Designing an antibody Fv against TusC

The starting design is an antibody Fv that sits across helices, strands and loops of TusC, a sulfurtransferase complex subunit from Rheinheimera. Every structure and binding effect described here is computed rather than measured.

Target: MRRAVIIQQHSAWSSSAAREAQDLALALAAAEHQVTLLYRGASVTQLLPLAQPLILKDFTVTQKLFALYDIEQVAVCQQAMAEFQLSANRLRLTVDVLDEPAQRALLDLADFVVVI

Starting design: VH: QVQLVESGGGLVKPGGSLRLSCAASGFTFSSKPMTWIRQAPGQGLEWVSYINSVGIFIYYADSVKGRFTISRDNAKNSLFLQMNSLRVEDTAVYYCARARIFRGADVWGQGTTVTVSS VL: DIQMTQSPSSLSASVGDRVTITCRASQSIFEALNWYQQKPGKAPKLLIYAADILQSGVPSRFSGSGSGTDFTLTISSLQPEDFATYYCQQHRTYPLWTFGQGTRLEIK

A model of the two together, with the target as the first chain:
């Protein structure tokens, strides 16, 4: 069992990377790794409610899969939230909003990091 | 067999201190967040504190901030709650629980009783 | 803070009855809701997480439903061991969890 952090950086509109990151996260969790997702940059928009269904995936299914696969943590970059004028209560998923020092601490304790 | 065992409860006067311990077994303790939840006599459940698997994300209920400190020792599979400046309203059964961000508290100990009275 | 209101606060039912307990959140929590069972003198036990996913080892007569602000726990056919207090709990405002006040289910 290893601590993995998967960093996402692309918006929902460039969905190939977002889906690949989610699939990797679930595959690592199924292999019993401790998985954290860290959303940076435009990727925080992936977590918005499905108010525009043609733009966002059915994240409710993804959230339930995260529960079933026992994903450890979902974290979002504080700077990215500010840039997109978002607060945690507007997101569909329970998240930790991390400033840069907290993100660094998270990454320093990871056994491996994947950027997608 | 997953198990959590609390200890350290007792009778203490207001303003006093107690340290609760929770011994974990049957799972990889260092990979799981932990939480304390309490229940006053005849009352519902109240979340007290949370600590992530490595001990860098720590949170408290407003009612205990500044008085209680959660900590963990992953080498000894142990969770702790240091309770200072105790008040009568802190009287409760204190449960240690394994926490999951998407699953809540999936394993609970049997609880340890803290009584604060003059 | 998100407040969780359970209804009813107590109810009486007979073995074999179908029972429904509701939980309302003061704002949307999507599916971030758990249900717990607590018997007198015992620790709570997780029944349902993510609104409708049954915890391992929980009998299939228990089910959950709902999304947003309104959630329901259903017991399809009560058994003697089901008489207990039931709590809902939101986990949308991680890590500050909020429990409902509890619903006491008693034998009629």

Binder residues are marked HC (heavy chain) or LC (light chain), and unmarked residues belong to the target. Numbering is sequential along each chain. The first two HC loops reach R3, Q34 and the helix bearing L109, the third lies centrally around F66 to V74, and the LC covers K64 and the stretch from A88 to T94.

1. HC I101 rests against target Q73 and T94. Would you keep or drop a variant with I to L at position 101? Either way, predicted binding hardly shifts, so the starting design stays. Leucine lies against E72 and Q73, apparently an even trade.

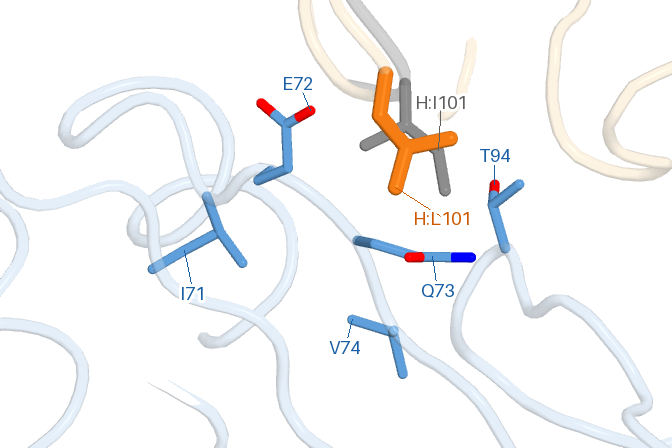
I to L at HC position 101, with the old side chain gray, the new one orange, and target residues including E72, Q73 and T94 blue. Only one of the repeated predictions is pictured each time, with dashes for its possible hydrogen bonds; the text follows the consensus of the predictions, so the two can differ.

2. This variant combines I to S at HC position 56, F to Y at LC position 30 and D to Q at LC position 52. The isoleucine touches A105 and L109, the phenylalanine nestles against P49, L91 and R92, and the aspartate pairs with K64. Does binding get worse or better? Worse, the prediction says. Serine hydrogen-bonds to D99, but tyrosine retains only R92 and glutamine merely grazes K64. Lost nonpolar packing and the lost charge pair may both contribute.

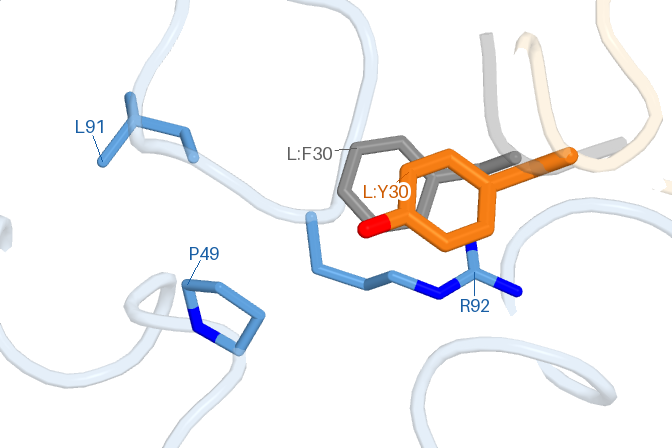
F to Y at LC position 30, beside target P49, L91 and R92.

3. LC F30 leans on P49, L91 and R92. Should you worry about F to M at position 30 alone? Yes, binding is predicted to worsen. Methionine reaches only R92, and LC E31 loses its salt bridge to that arginine. A flexible chain seems a poor substitute for the flat ring.

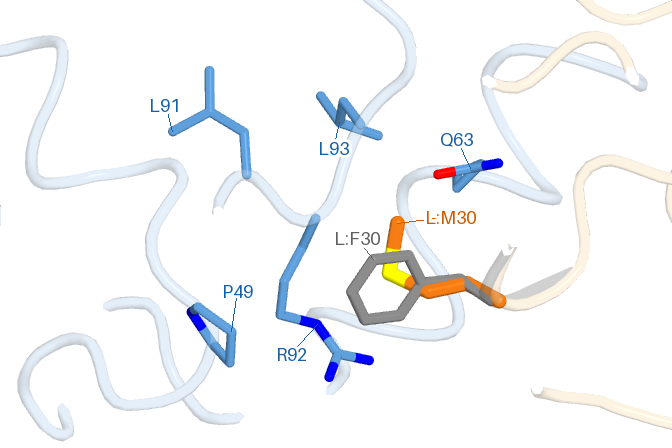
F to M at LC position 30, near target P49, L91 and R92.

4. HC P33 brushes E72, while HC R100 forms a salt bridge with D70. With P to S at position 33 and R to S at position 100, is binding less or more avid? About equally avid, as modelled, and neither mutation is kept. The serines hydrogen-bond to E72 and D70 respectively, perhaps offsetting the lost bridge.

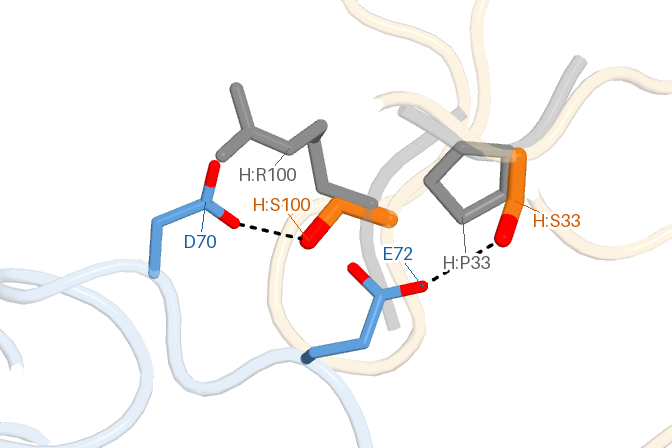
R to S at HC position 100 and P to S at HC position 33, with target D70 and E72.

5. Take S to R at HC position 53, F to Y at HC position 57 and R to W at LC position 92. The serine hydrogen-bonds to R3, the phenylalanine touches Q73 and L98, and the arginine bonds to the backbone of A88, N89 and L91. Keep or drop? Drop it; predicted binding suffers greatly. The variant cannot be placed reliably on the target, so there are no contacts to explain the loss.

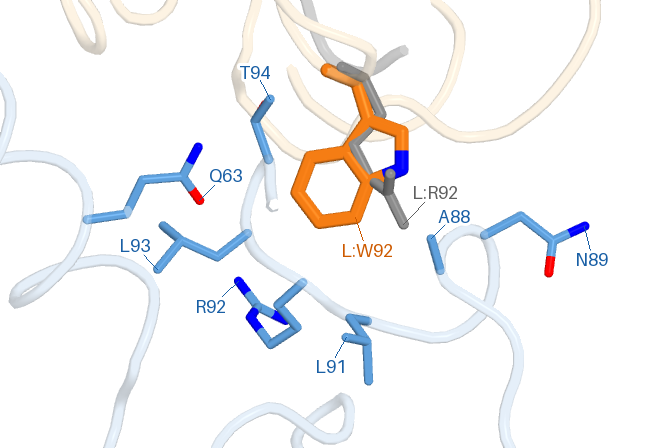
R to W at LC position 92, with the variant laid onto the earlier design's pose near target A88, N89 and L91.

6. LC F30 meets P49, L91 and R92, LC Y49 touches A67, and the backbone of LC H91 bonds to T94. How does binding respond to F to Y at position 30, Y to S at position 49 and H to N at position 91? It is expected to weaken. Asparagine preserves the backbone bond, but serine finds no stable partner and tyrosine touches only R92. Losing P49 and L91 is again a plausible cause, though this variant does not isolate it.

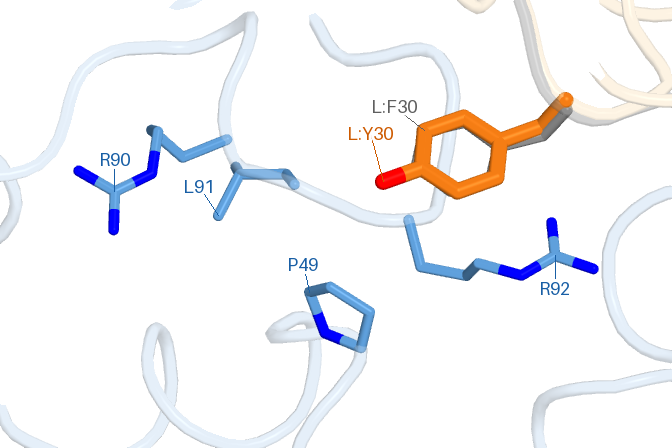
F to Y at LC position 30, with target P49, R90, L91 and R92.

7. LC Y94 lies against T94. Might Y to A at position 94 wreck binding? No, it seems to leave predicted binding alone, and the tyrosine stays. Alanine makes no lasting contact, suggesting that the ring contributes little in this design.

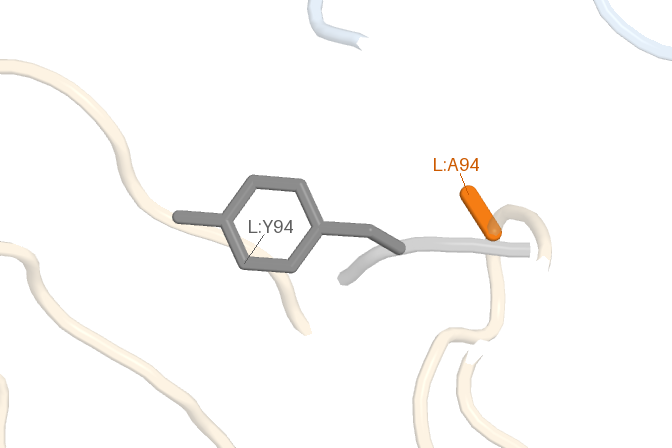
Y to A at LC position 94, with the old binder laid onto the new pose and no target residue close enough to draw.

8. HC S31 touches M1 and Q34, HC S53 bonds to R3, and HC R103 bonds to the backbone of A67 and L68. Is binding less or more avid with S to D at position 31, S to R at position 53 and R to T at position 103? Far less avid, by prediction. Aspartate gains a salt bridge to R3, but the new arginine and threonine only skim the surface, and HC S30 and HC V54 lose contacts with R3. Crowding at position 53 and the lost backbone bonds may outweigh the gain.

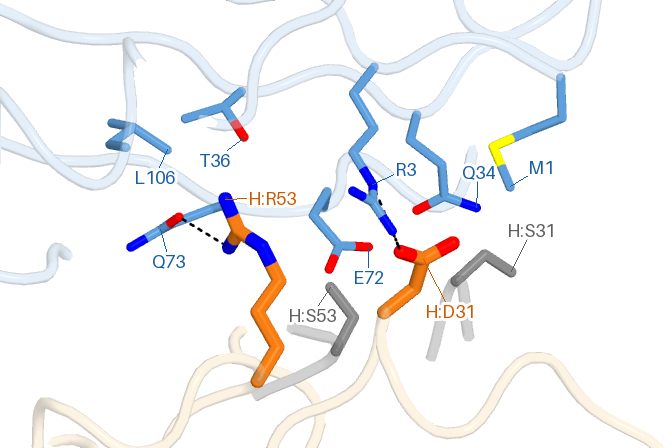
S to D at HC position 31 and S to R at HC position 53, near target R3, Q34 and E72.

9. HC F57 touches Q73 and L98, HC I101 touches Q73 and T94, and HC F102 sits among Q63, F66, A67, I71, V74 and L93. Would you keep F to Y at position 57, I to K at position 101 and F to L at position 102? Drop them; computed binding falls sharply. No dependable pose emerges, so blaming the loss of the central ring would be a guess.

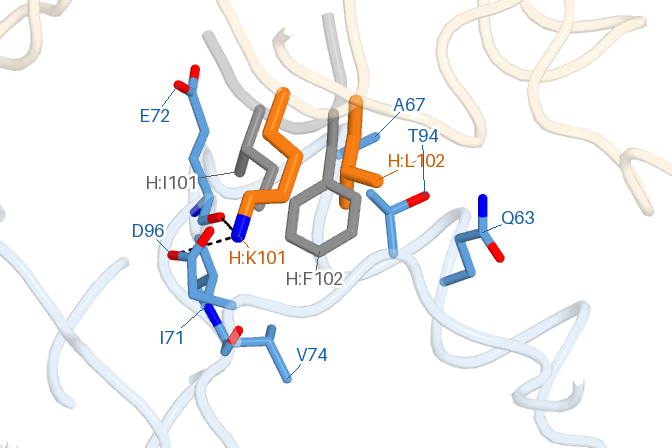
F to L at HC position 102 and I to K at HC position 101, near target A67, I71, V74 and T94.

10. Return to HC I101, against Q73 and T94. Does I to S at position 101 make binding worse or better? Better, according to the prediction, and this becomes the best design so far. Serine hydrogen-bonds to the backbone of E72, although HC V54 slips off R3. The hydroxyl probably helps by making a bond that neither isoleucine nor leucine side chains can offer.

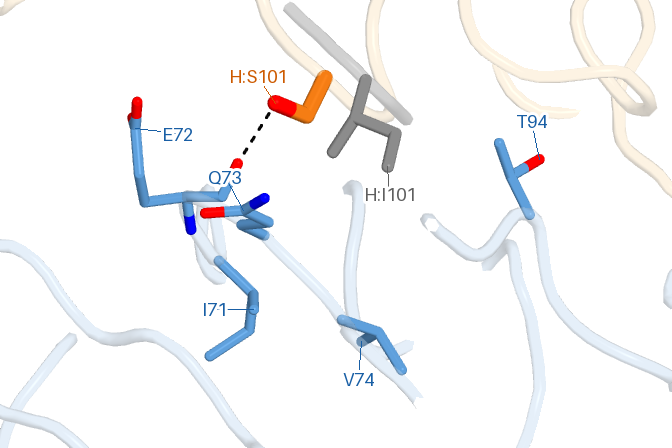
I to S at HC position 101, beside target E72, Q73 and T94.

11. LC A32 touches Q63, and LC R92 bonds to the backbone of A88, N89 and L91. Should A to H at position 32 with R to K at position 92 worry you? No, the pair is predicted to enhance binding, and both are carried forward. Histidine lies against L93 and hydrogen-bonds to T94 and the backbone of target R92. Lysine still holds A88 and L91 and also touches L93. Together they appear to grip this loop more fully.

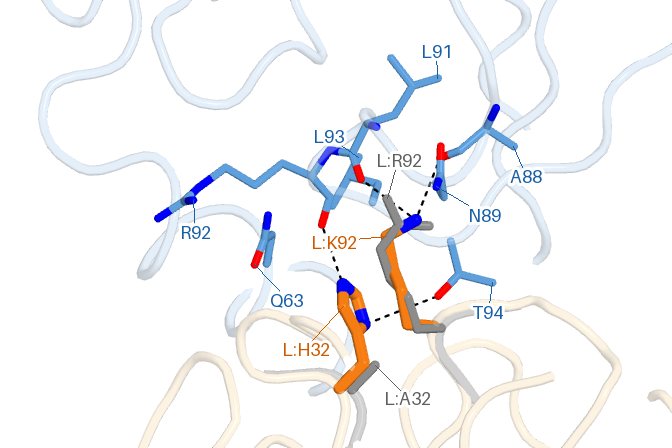
R to K at LC position 92 and A to H at LC position 32, near target A88 and L91 to T94.

12. LC E31 now rests on T60. With E to S at position 31, does the variant bind less or more avidly than the best design so far? About equally, as computed, so glutamate remains. The serine's backbone bonds to Q63, an interaction that needs no particular side chain.

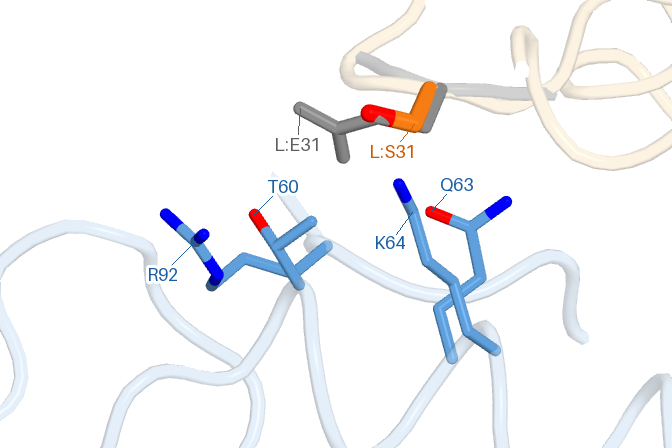
E to S at LC position 31, with target T60, Q63, K64 and R92.

13. HC R100 lies against D70 and forms a salt bridge with it. Would you keep R to K at position 100? Drop it; modelled binding suffers. Lysine makes the same contacts, so they do not explain the result. Nor is arginine clearly essential, since serine is tolerated alongside a second mutation in variant 4.

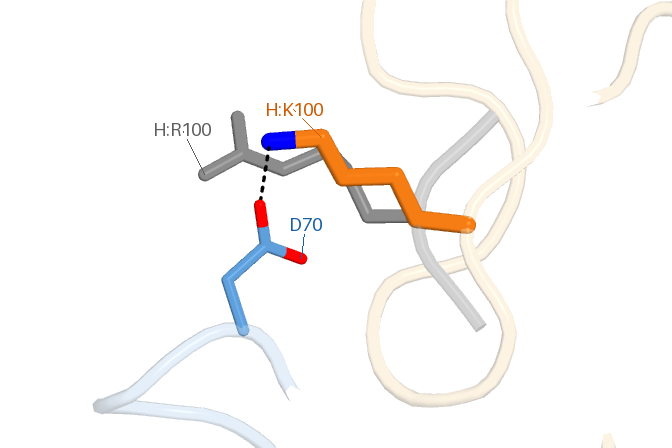
R to K at HC position 100, beside target D70.

14. Consider F to Y at HC position 102, I to T at LC position 53 and H to D at LC position 91. The phenylalanine contacts F66, A67, I71 and V74, the isoleucine touches K64 and L68, and the histidine's backbone bonds to T94. Worse or better? Predicted binding is better, making this the best design so far. Tyrosine retains most of the packing, adds L93 and T94, and hydrogen-bonds to the T94 backbone. Threonine scarcely reaches K64, and aspartate keeps the backbone bond. The new hydroxyl is an appealing explanation, but no mutation can be credited separately.

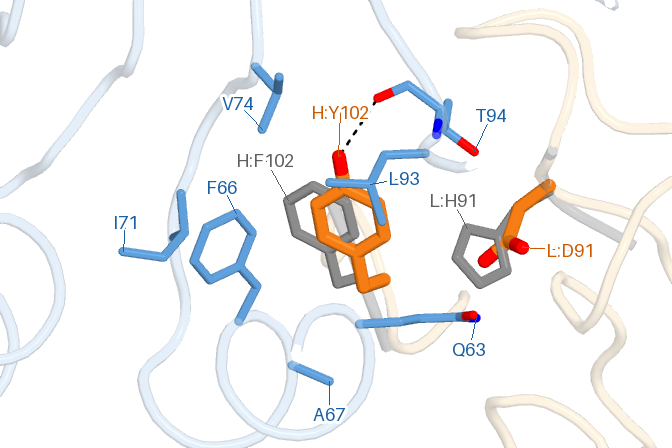
F to Y at HC position 102 and H to D at LC position 91, near target F66, V74, L93 and T94.

15. HC P33 now touches E72, HC S53 hydrogen-bonds to it, and LC T53 grazes K64. Is there reason to fear P to Y at HC position 33, S to Y at HC position 53 and T to W at LC position 53? Yes, binding is predicted to worsen greatly. HC Y53 reaches R3, Q34, E72 and Q73, and LC W53 meets K64, but HC Y33 makes only glancing contact. Other HC contacts with Q34, D70 and A105 disappear, suggesting that the added bulk displaces neighbors.

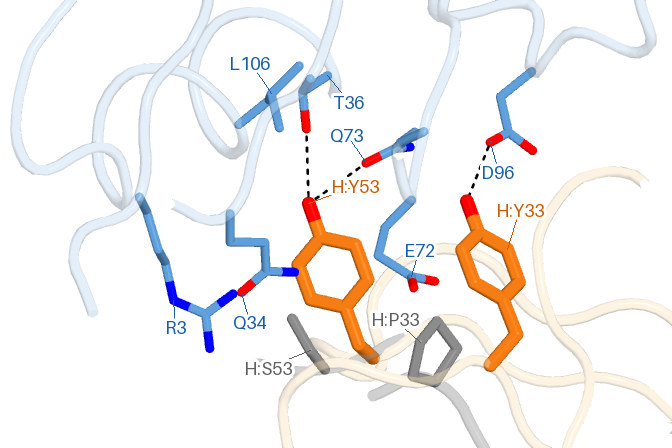
S to Y at HC position 53 and P to Y at HC position 33, near target R3, Q34, E72 and Q73.

16. HC S101 bonds to the E72 backbone, LC E31 bonds to Q63 and now pairs with R92, and LC D91 bonds to T94. Is binding less or more avid with S to A at position 101, E to K at position 31 and D to N at position 91? Less avid, the prediction suggests. Alanine only brushes I71 and E72, lysine touches T60, and the backbone bonds to Q63 and T94 survive. The missing hydroxyl and the reversed charge near target R92 could both matter.

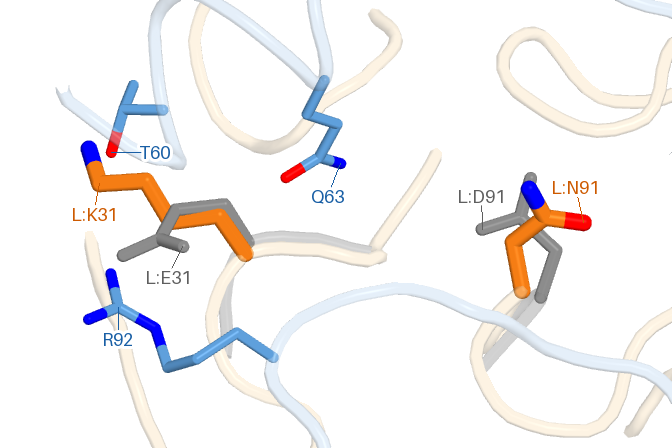
E to K at LC position 31 and D to N at LC position 91, with target T60, Q63 and R92.

17. HC S31 bonds through its backbone to Q34, LC F30 meets P49, L91 and R92, and LC Y94 spans T94 to D96. Would you keep S to L at position 31, F to W at position 30 and Y to Q at position 94? Drop them; expected binding is far worse. Leucine touches M1 and Q34 without the bond, tryptophan misses L91, and glutamine retains only T94. HC Y59 also loses its bond to D96, so several losses probably add up.

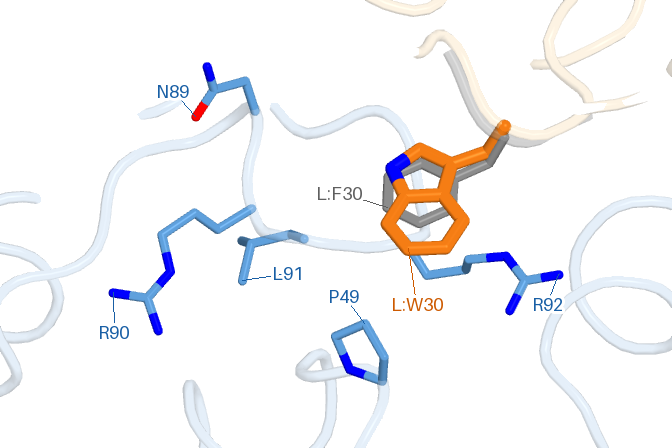
F to W at LC position 30, near target P49, L91 and R92.

The best design overall is variant 14, with a confidently modelled interface and far better predicted binding than the start. It carries serine at HC 101, tyrosine at HC 102, histidine at LC 32, threonine at LC 53, aspartate at LC 91 and lysine at LC 92.

Final design: VH: QVQLVESGGGLVKPGGSLRLSCAASGFTFSSKPMTWIRQAPGQGLEWVSYINSVGIFIYYADSVKGRFTISRDNAKNSLFLQMNSLRVEDTAVYYCARARSYRGADVWGQGTTVTVSS VL: DIQMTQSPSSLSASVGDRVTITCRASQSIFEHLNWYQQKPGKAPKLLIYAADTLQSGVPSRFSGSGSGTDFTLTISSLQPEDFATYYCQQDKTYPLWTFGQGTRLEIK

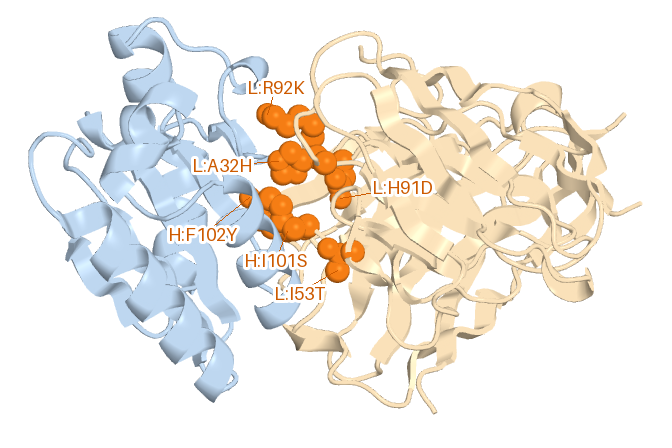
The final complex, with the target pale blue, the binder pale orange, and side chains that differ from the start as orange spheres.

The predictions favor an aromatic ring at HC 102 against target F66, A67, V74 and L93, surrounded by hydrogen bonds to the target's backbone. Serine at HC 101 is the only gain shown in isolation; tyrosine at HC 102, histidine at LC 32 and lysine at LC 92 are favored within combinations. At the edges, the predictions support phenylalanine at LC 30 and arginine over lysine at HC 100. The best design also retains nonpolar side chains at HC 54, 56 and 57, and acidic ones at LC 31 and 52 facing target R92 and K64.

The predictions discourage giving up the packing on P49 and L91 or putting a large side chain at HC 53, though the latter is seen only alongside other mutations. Overall, they favor keeping the fitted nonpolar patches and adding well-placed polar groups over adding bulk.